Q: The target is a HigB family toxin from a type II toxin-antitoxin system of the Patescibacteria group, possibly just one domain of the protein. The site combines a helical surface with a strand near the N-terminus.

Target sequence: MPKIYLNPKFHGTCKQFVRRNSARKRHVYKTLLCFRNNPSYPSLHIEKLSHSDIWTIRLDKGNRLFFFWNKTKDTAIFFFVGHHDAYKTIGKK

Starting nanobody sequence: QLQLVESGGGLVQAGGSMRLSCAASRNVEDWPVGWHRQAPGKQRELVAKIWFEFTDYADSVKGRFTISRDNTKNTVYLQMNSLKVEDTAVYYCAADERGFSFSYWGQGTQVTVSS

In silico complex, binder last:
């Protein structure tokens, strides 16, 4: 099981993404737990963004969790949650 | 390897408030932690759980109980307000290393609500 670290930027974007929507809150929680238990679970639709070390997990049709692995690849560092189009600017660096 | 120690239980009148503490022997920031309770002759039930900023509550305690954590002290709290006689139980702190089920348990603390 990978360790999960939610960095400060993730907390900010998660607050914005969830706001007062309890269904989104539960969905983020469930998705992170599913990833922690088995990162190979097919419904996660994990993919690596081209030309980057950034990975995404599918939340729903429009939204993703964004993370990178630490150096030893035992910890997933989550830094953003939001619309999948965000990768067009995140992945350029 | 993980030890959980509850404190703060005792006797309180109905309508009163009480705060329970669960001290962990090491950092459990990335573990789900929950408060459970068991009244005599009843099954143990989840009361509240916390993982990072995600919280969830049993319907019977929503609006009255609040779970929180202080990661600098490796401590999880349960603030219990508007207590009812029905809240009388042994309260257990538990941690879930694997995300399936709570695998580490404290010894429990008695909460008794008198009318």

How do the two meet?

A: Every structure and effect here comes from a model's prediction, and none has been confirmed by experiment. Numbering runs sequentially along each chain, not by an antibody scheme. In the binder's CDR2, W51, F52 and F54 cover a largely hydrophobic target patch that includes I4, L6, Y29 and L32. CDR3 reaches the target's M1, R36 and N37.

Q: With that design as the template, what does D30Q do? The binder's D30, in CDR1, only grazes the target's K3, I4 and R36.

A: Predicted affinity rises sharply, and this variant becomes the template. Q30 packs against K3 and I4, hydrogen-bonds to the I4 backbone and makes a backbone hydrogen bond with R36, while binder K49 eases off target Y29. Glutamine is longer than aspartate and can donate hydrogen bonds, which probably suits the strand.

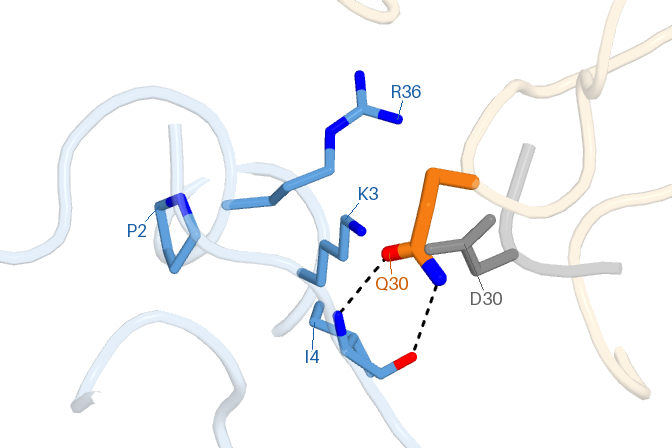
D30Q is shown beside target P2, K3, I4 and R36, with the old side chain gray, the new one orange and the target's residues blue. Each close-up shows one of several predicted models, with close polar atoms joined by dashes; the discussion ignores those that don't recur across predictions.

Q: The binder's W51 rests on target I4, Y29, L32 and L33. What about W51Y?

A: The predicted effect is about neutral, so the template keeps W51. Tyrosine holds Y29 and L33 but lets go of I4 and L32. Binder P32 now meets target L33, which may offset the loss.

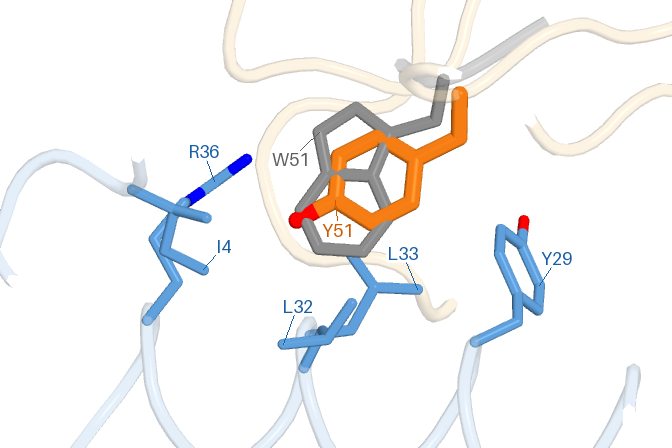
W51Y is shown among target I4, Y29, L32, L33 and R36.

Q: In the template, CDR2's K49 just brushes target Y29. How does K49Y fare?

A: By the model, this variant is far less likely to bind, and K49 stays. The tyrosine does pack against Y29, so the contacts do not explain the drop.

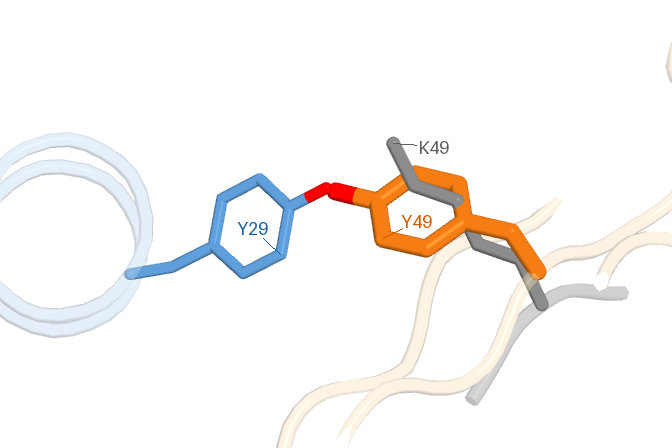
K49Y appears next to target Y29.

Q: The binder's F52 lies against I4 and L6 on the target's strand. What happens with F52Y?

A: Predicted affinity falls steeply, and the edit is dropped. Y52 keeps both contacts and adds a hydrogen bond to the I4 backbone. Possibly the hydroxyl costs more in crowding or lost hydration than that bond repays.

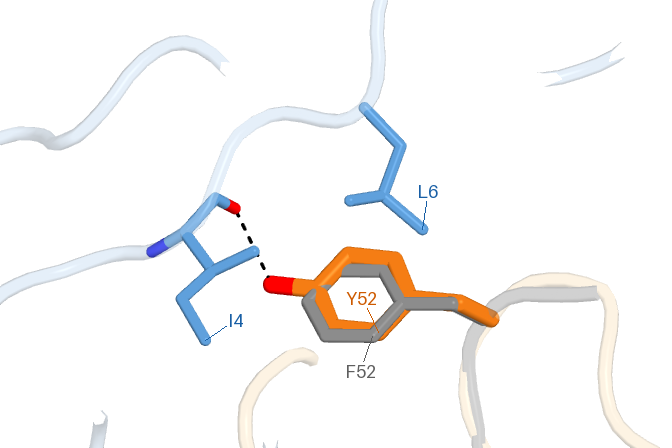
F52Y is drawn with target I4 and L6.

Q: The binder's F54 sits among target C14, K25, V28, Y29 and L32. What comes of F54R?

A: It is predicted to diminish binding greatly, so F54 remains. The model cannot place this variant reliably, which leaves its contacts unknown. A charged side chain is probably a poor match for such a nonpolar pocket.

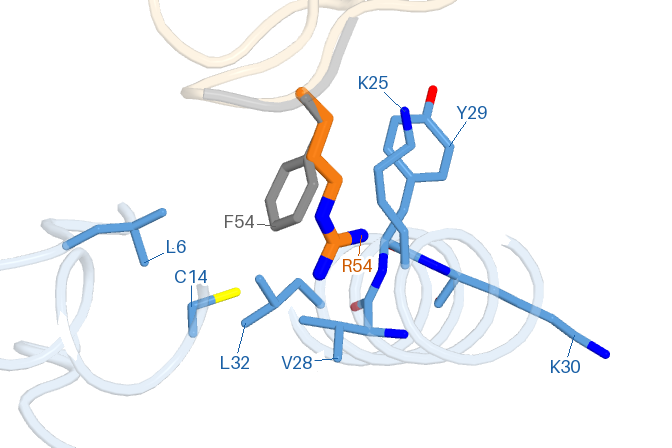
The F54R variant is laid onto the earlier design's pose, near target L6, C14, K25, V28, Y29, K30 and L32.

Q: Back at binder F52, on target I4 and L6, what does F52L do?

A: The predicted effect is positive, and L52 joins Q30 in the template. Leucine keeps the I4 and L6 contacts. Binder E53 and F54 now reach L6 too, and binder F100 meets target N37. Taken with the tyrosine result, this suggests that a compact, nonpolar side chain lets the loop settle closer to the strand.

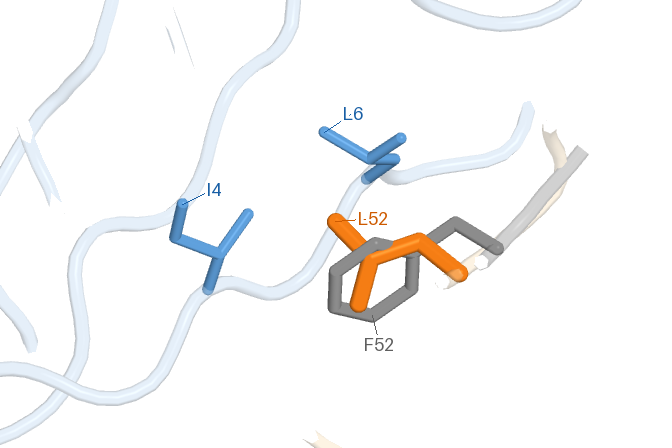
F52L is shown against target I4 and L6.

Q: Binder F54 now touches target L6, C14, V28, Y29 and L32. What about F54L?

A: Predicted affinity falls, and the template is unchanged. Leucine retains only L6 and Y29. Binder K49 and W51 gain contacts with target Y29 and R36 respectively, but binder E53 loses its packing on target L6 and its hydrogen bond to H11, and binder R98 leaves target M1. Leucine seems too small to fill the pocket.

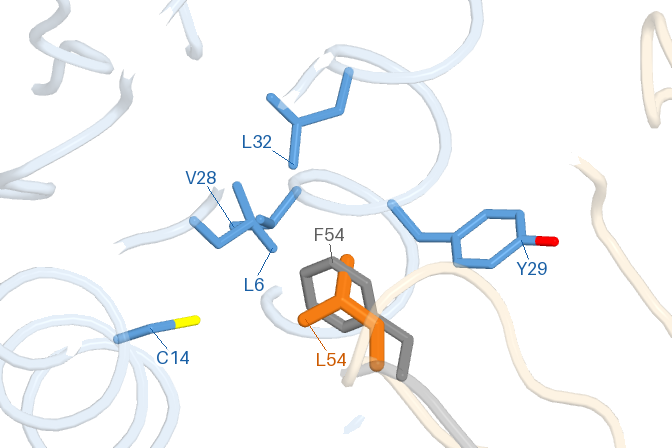
F54L appears among target L6, C14, V28, Y29 and L32.

Q: And W51F, where the binder's tryptophan spans target I4, Y29, L32 and L33?

A: That variant is less likely to bind, by the model, so W51 stays. F51 keeps Y29, L32 and L33 and trades I4 for R36, while binder P32 again meets L33. The smaller ring may bridge helix and strand less well. Yet tyrosine also loses I4 with no clear penalty on the earlier template, so that is at most a partial explanation.

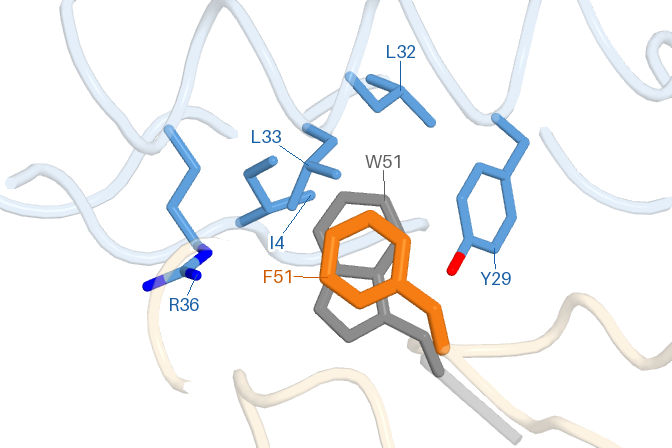
W51F is drawn with target I4, Y29, L32, L33 and R36.

Q: What does F54W do, in the pocket where the binder's phenylalanine meets target L6, C14, V28, Y29 and L32?

A: The predicted effect is strongly negative, and F54 is retained. Tryptophan adds target F10 and K25 but loses C14, and binder E53 comes off L6. The larger ring probably fits awkwardly. With leucine and arginine also ranking lower, the pocket appears selective for both size and chemistry.

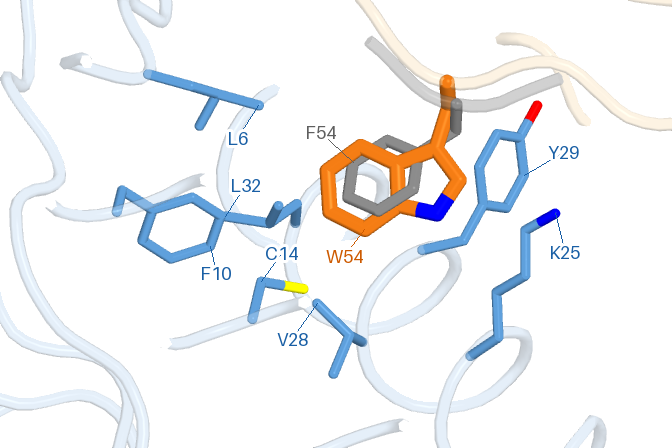
F54W is shown among target L6, F10, C14, K25, V28, Y29 and L32.

Q: In CDR3, R98 lies against target M1 and N37 and has a backbone hydrogen bond with N37. How does R98D compare?

A: Predicted affinity falls a long way, so the template keeps R98. Aspartate makes no lasting contact with the target, and the binder shifts, parting its F54 from target L6 and its E97 from target M1. Arginine's long side chain may help hold the loop in position.

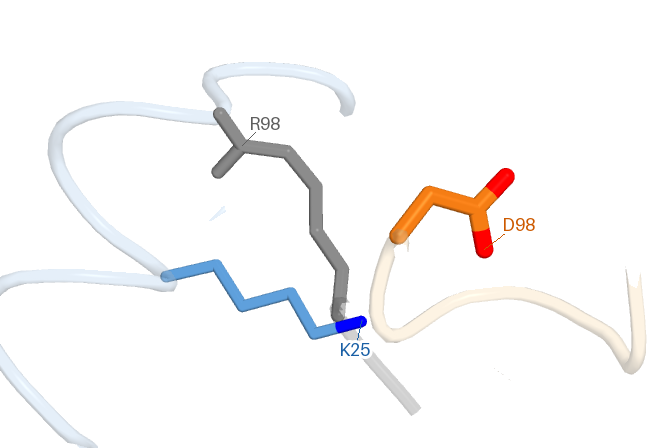
R98D is shown with target K25, the old binder laid onto the new pose.

Q: CDR2's E53 touches target L6 and H11 and hydrogen-bonds to that histidine. What about E53I?

A: It is predicted to boost binding, and I53 enters the template. Isoleucine gives up the hydrogen bond but nestles against target L6, F10, H11 and C14. Binder R98 gains a hydrogen bond to target N37, while binder F54 loses L6. This mostly nonpolar corner apparently suits a branched hydrocarbon better than a carboxylate.

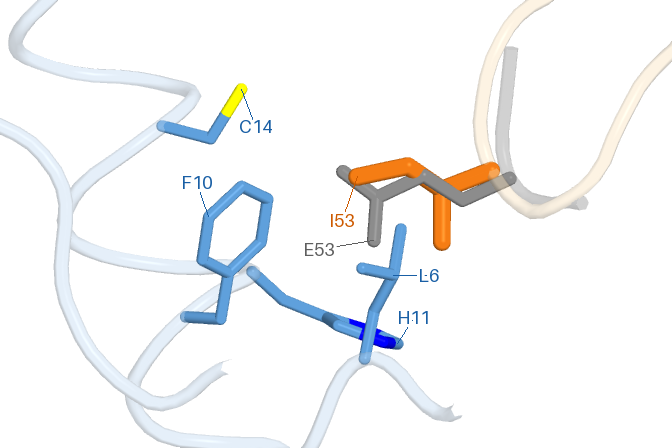
E53I appears beside target L6, F10, H11 and C14.

Q: Binder Q30 packs against target K3 and I4, with backbone-mediated hydrogen bonds to I4 and R36. What happens with Q30M?

A: The variant is much less likely to bind, by the model, and Q30 stays. No dependable pose emerges. Methionine is similar in length but lacks the amide, which suggests that hydrogen bonding matters here as well as reach.

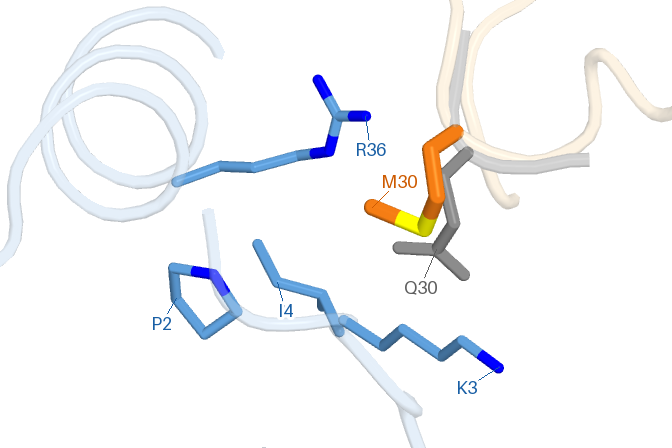
The Q30M variant is laid onto the earlier design's pose, beside target P2, K3, I4 and R36.

Q: And Q30D, which puts the starting aspartate in place of that same glutamine?

A: Predicted affinity falls, so glutamine is kept. D30 preserves the backbone hydrogen bond with target R36 but loses hold of K3 and I4, and binder I53 slips off target F10. Aspartate is probably too short, and its side chain cannot donate a hydrogen bond to the strand.

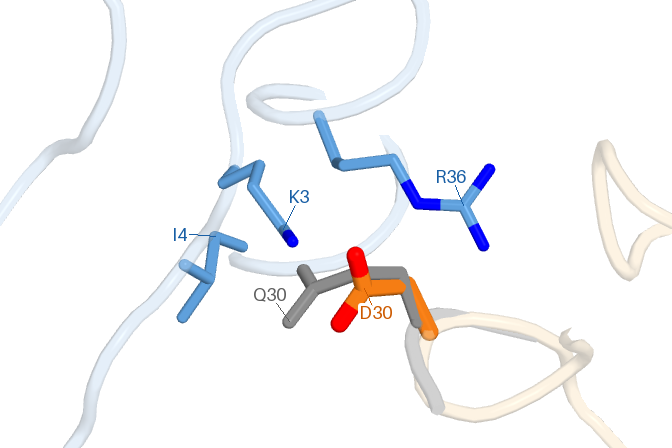
Q30D is drawn with target K3, I4 and R36.

Q: CDR3's G99 makes only glancing contact with target L33. What does G99R do?

A: Predicted affinity is about level, and the template keeps glycine. The arginine finds no stable partner on the target. Binder D96 gains a salt bridge with target R36, and binder W51 and K49 meet target R36 and Y29 respectively. Meanwhile, binder E97 loses target M1 and R36, and binder I53 loses target F10. These changes may roughly cancel.

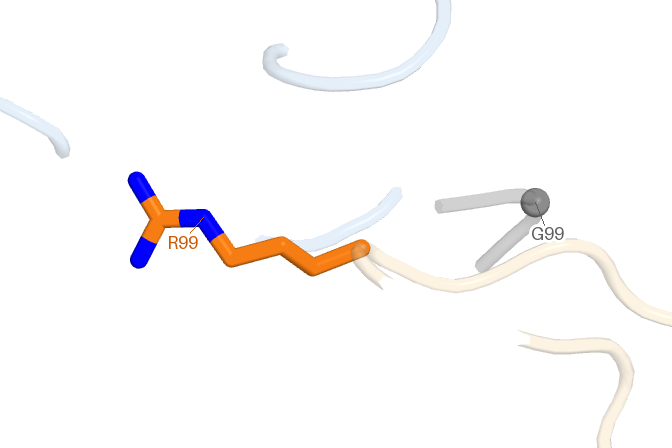
G99R is shown with the old binder laid onto the new pose and no target residue near enough to draw.

Q: CDR2's D56 scarcely reaches target K25. How does D56I fare?

A: The predicted effect is negative, and D56 remains. Isoleucine leans on target Y29, so the contacts alone do not account for the result. Losing a negative charge near K25 might contribute.

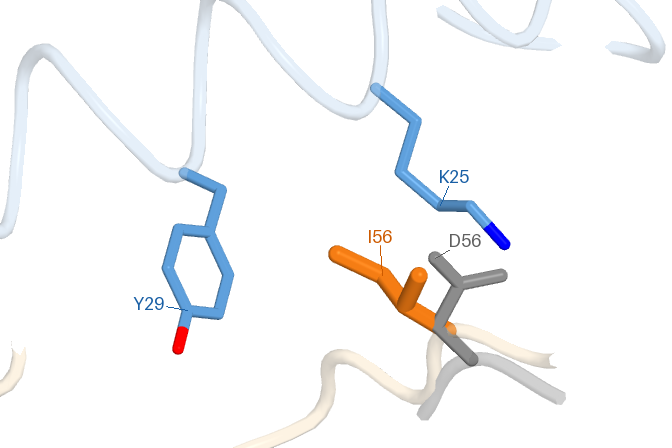
D56I appears near target K25 and Y29.

Q: CDR3's E97 rests on target M1 and makes a backbone hydrogen bond with R36. What about E97A?

A: It is predicted to diminish binding, so E97 stays. Alanine only skims M1 and R36, and neighboring binder R98 loses its packing and a hydrogen bond with target N37. The longer glutamate may help position this stretch of CDR3.

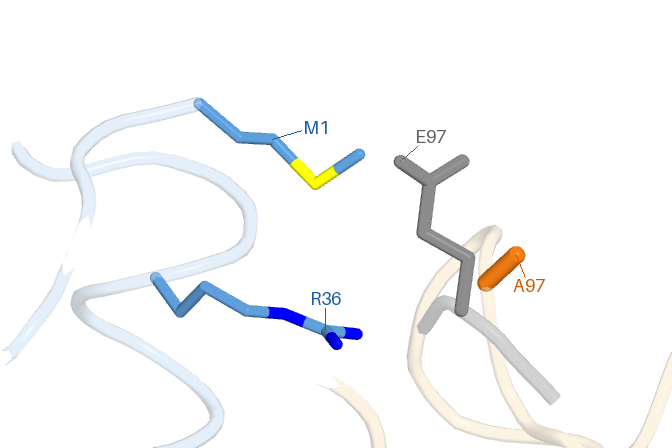
E97A is shown beside target M1 and R36.

Q: Which variant ranks highest overall?

A: The one carrying D30Q, F52L and E53I. By the model, it is far more likely to bind than the starting design, and its interface is predicted with confidence.

Its sequence: QLQLVESGGGLVQAGGSMRLSCAASRNVEQWPVGWHRQAPGKQRELVAKIWLIFTDYADSVKGRFTISRDNTKNTVYLQMNSLKVEDTAVYYCAADERGFSFSYWGQGTQVTVSS

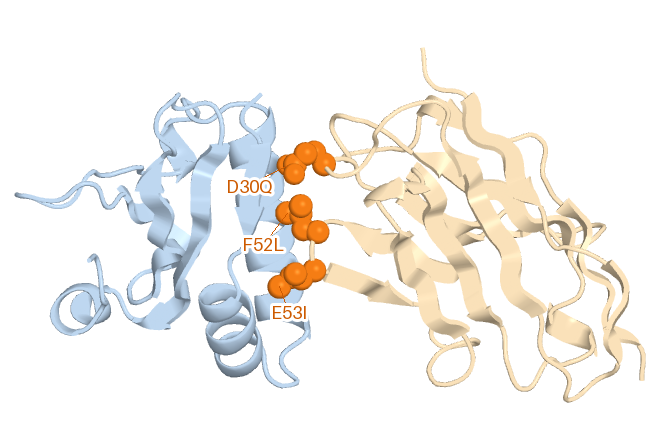
The whole final complex is shown with the target pale blue, the binder pale orange and the side chains that differ from the start as orange spheres.

Q: What does this target want from a binder?

A: The predictions favor a hydrophobic CDR2 center flanked by hydrogen bonds. Binder position 51 suits tryptophan, or perhaps tyrosine, over target Y29 and L33. Position 52 suits a compact leucine on target I4 and L6, and position 53 an isoleucine against target L6, F10, H11 and C14. At position 54, phenylalanine is the best tested fit for target C14, V28, Y29 and L32.

Around that center, they favor the binder's Q30 amide on the target's I4 backbone, and the long side chains of binder E97 and R98 near target M1, R36 and N37. Binder F100 also covers target L33, C34 and N37, and binder T55 makes a backbone hydrogen bond with target K25, though no variant tests either.

On the binder, the predictions argue against arginine or a change of size at 54, tyrosine at 49 or 52, phenylalanine at 51, isoleucine at 56, shortening 97 or 98, and removing the amide at 30.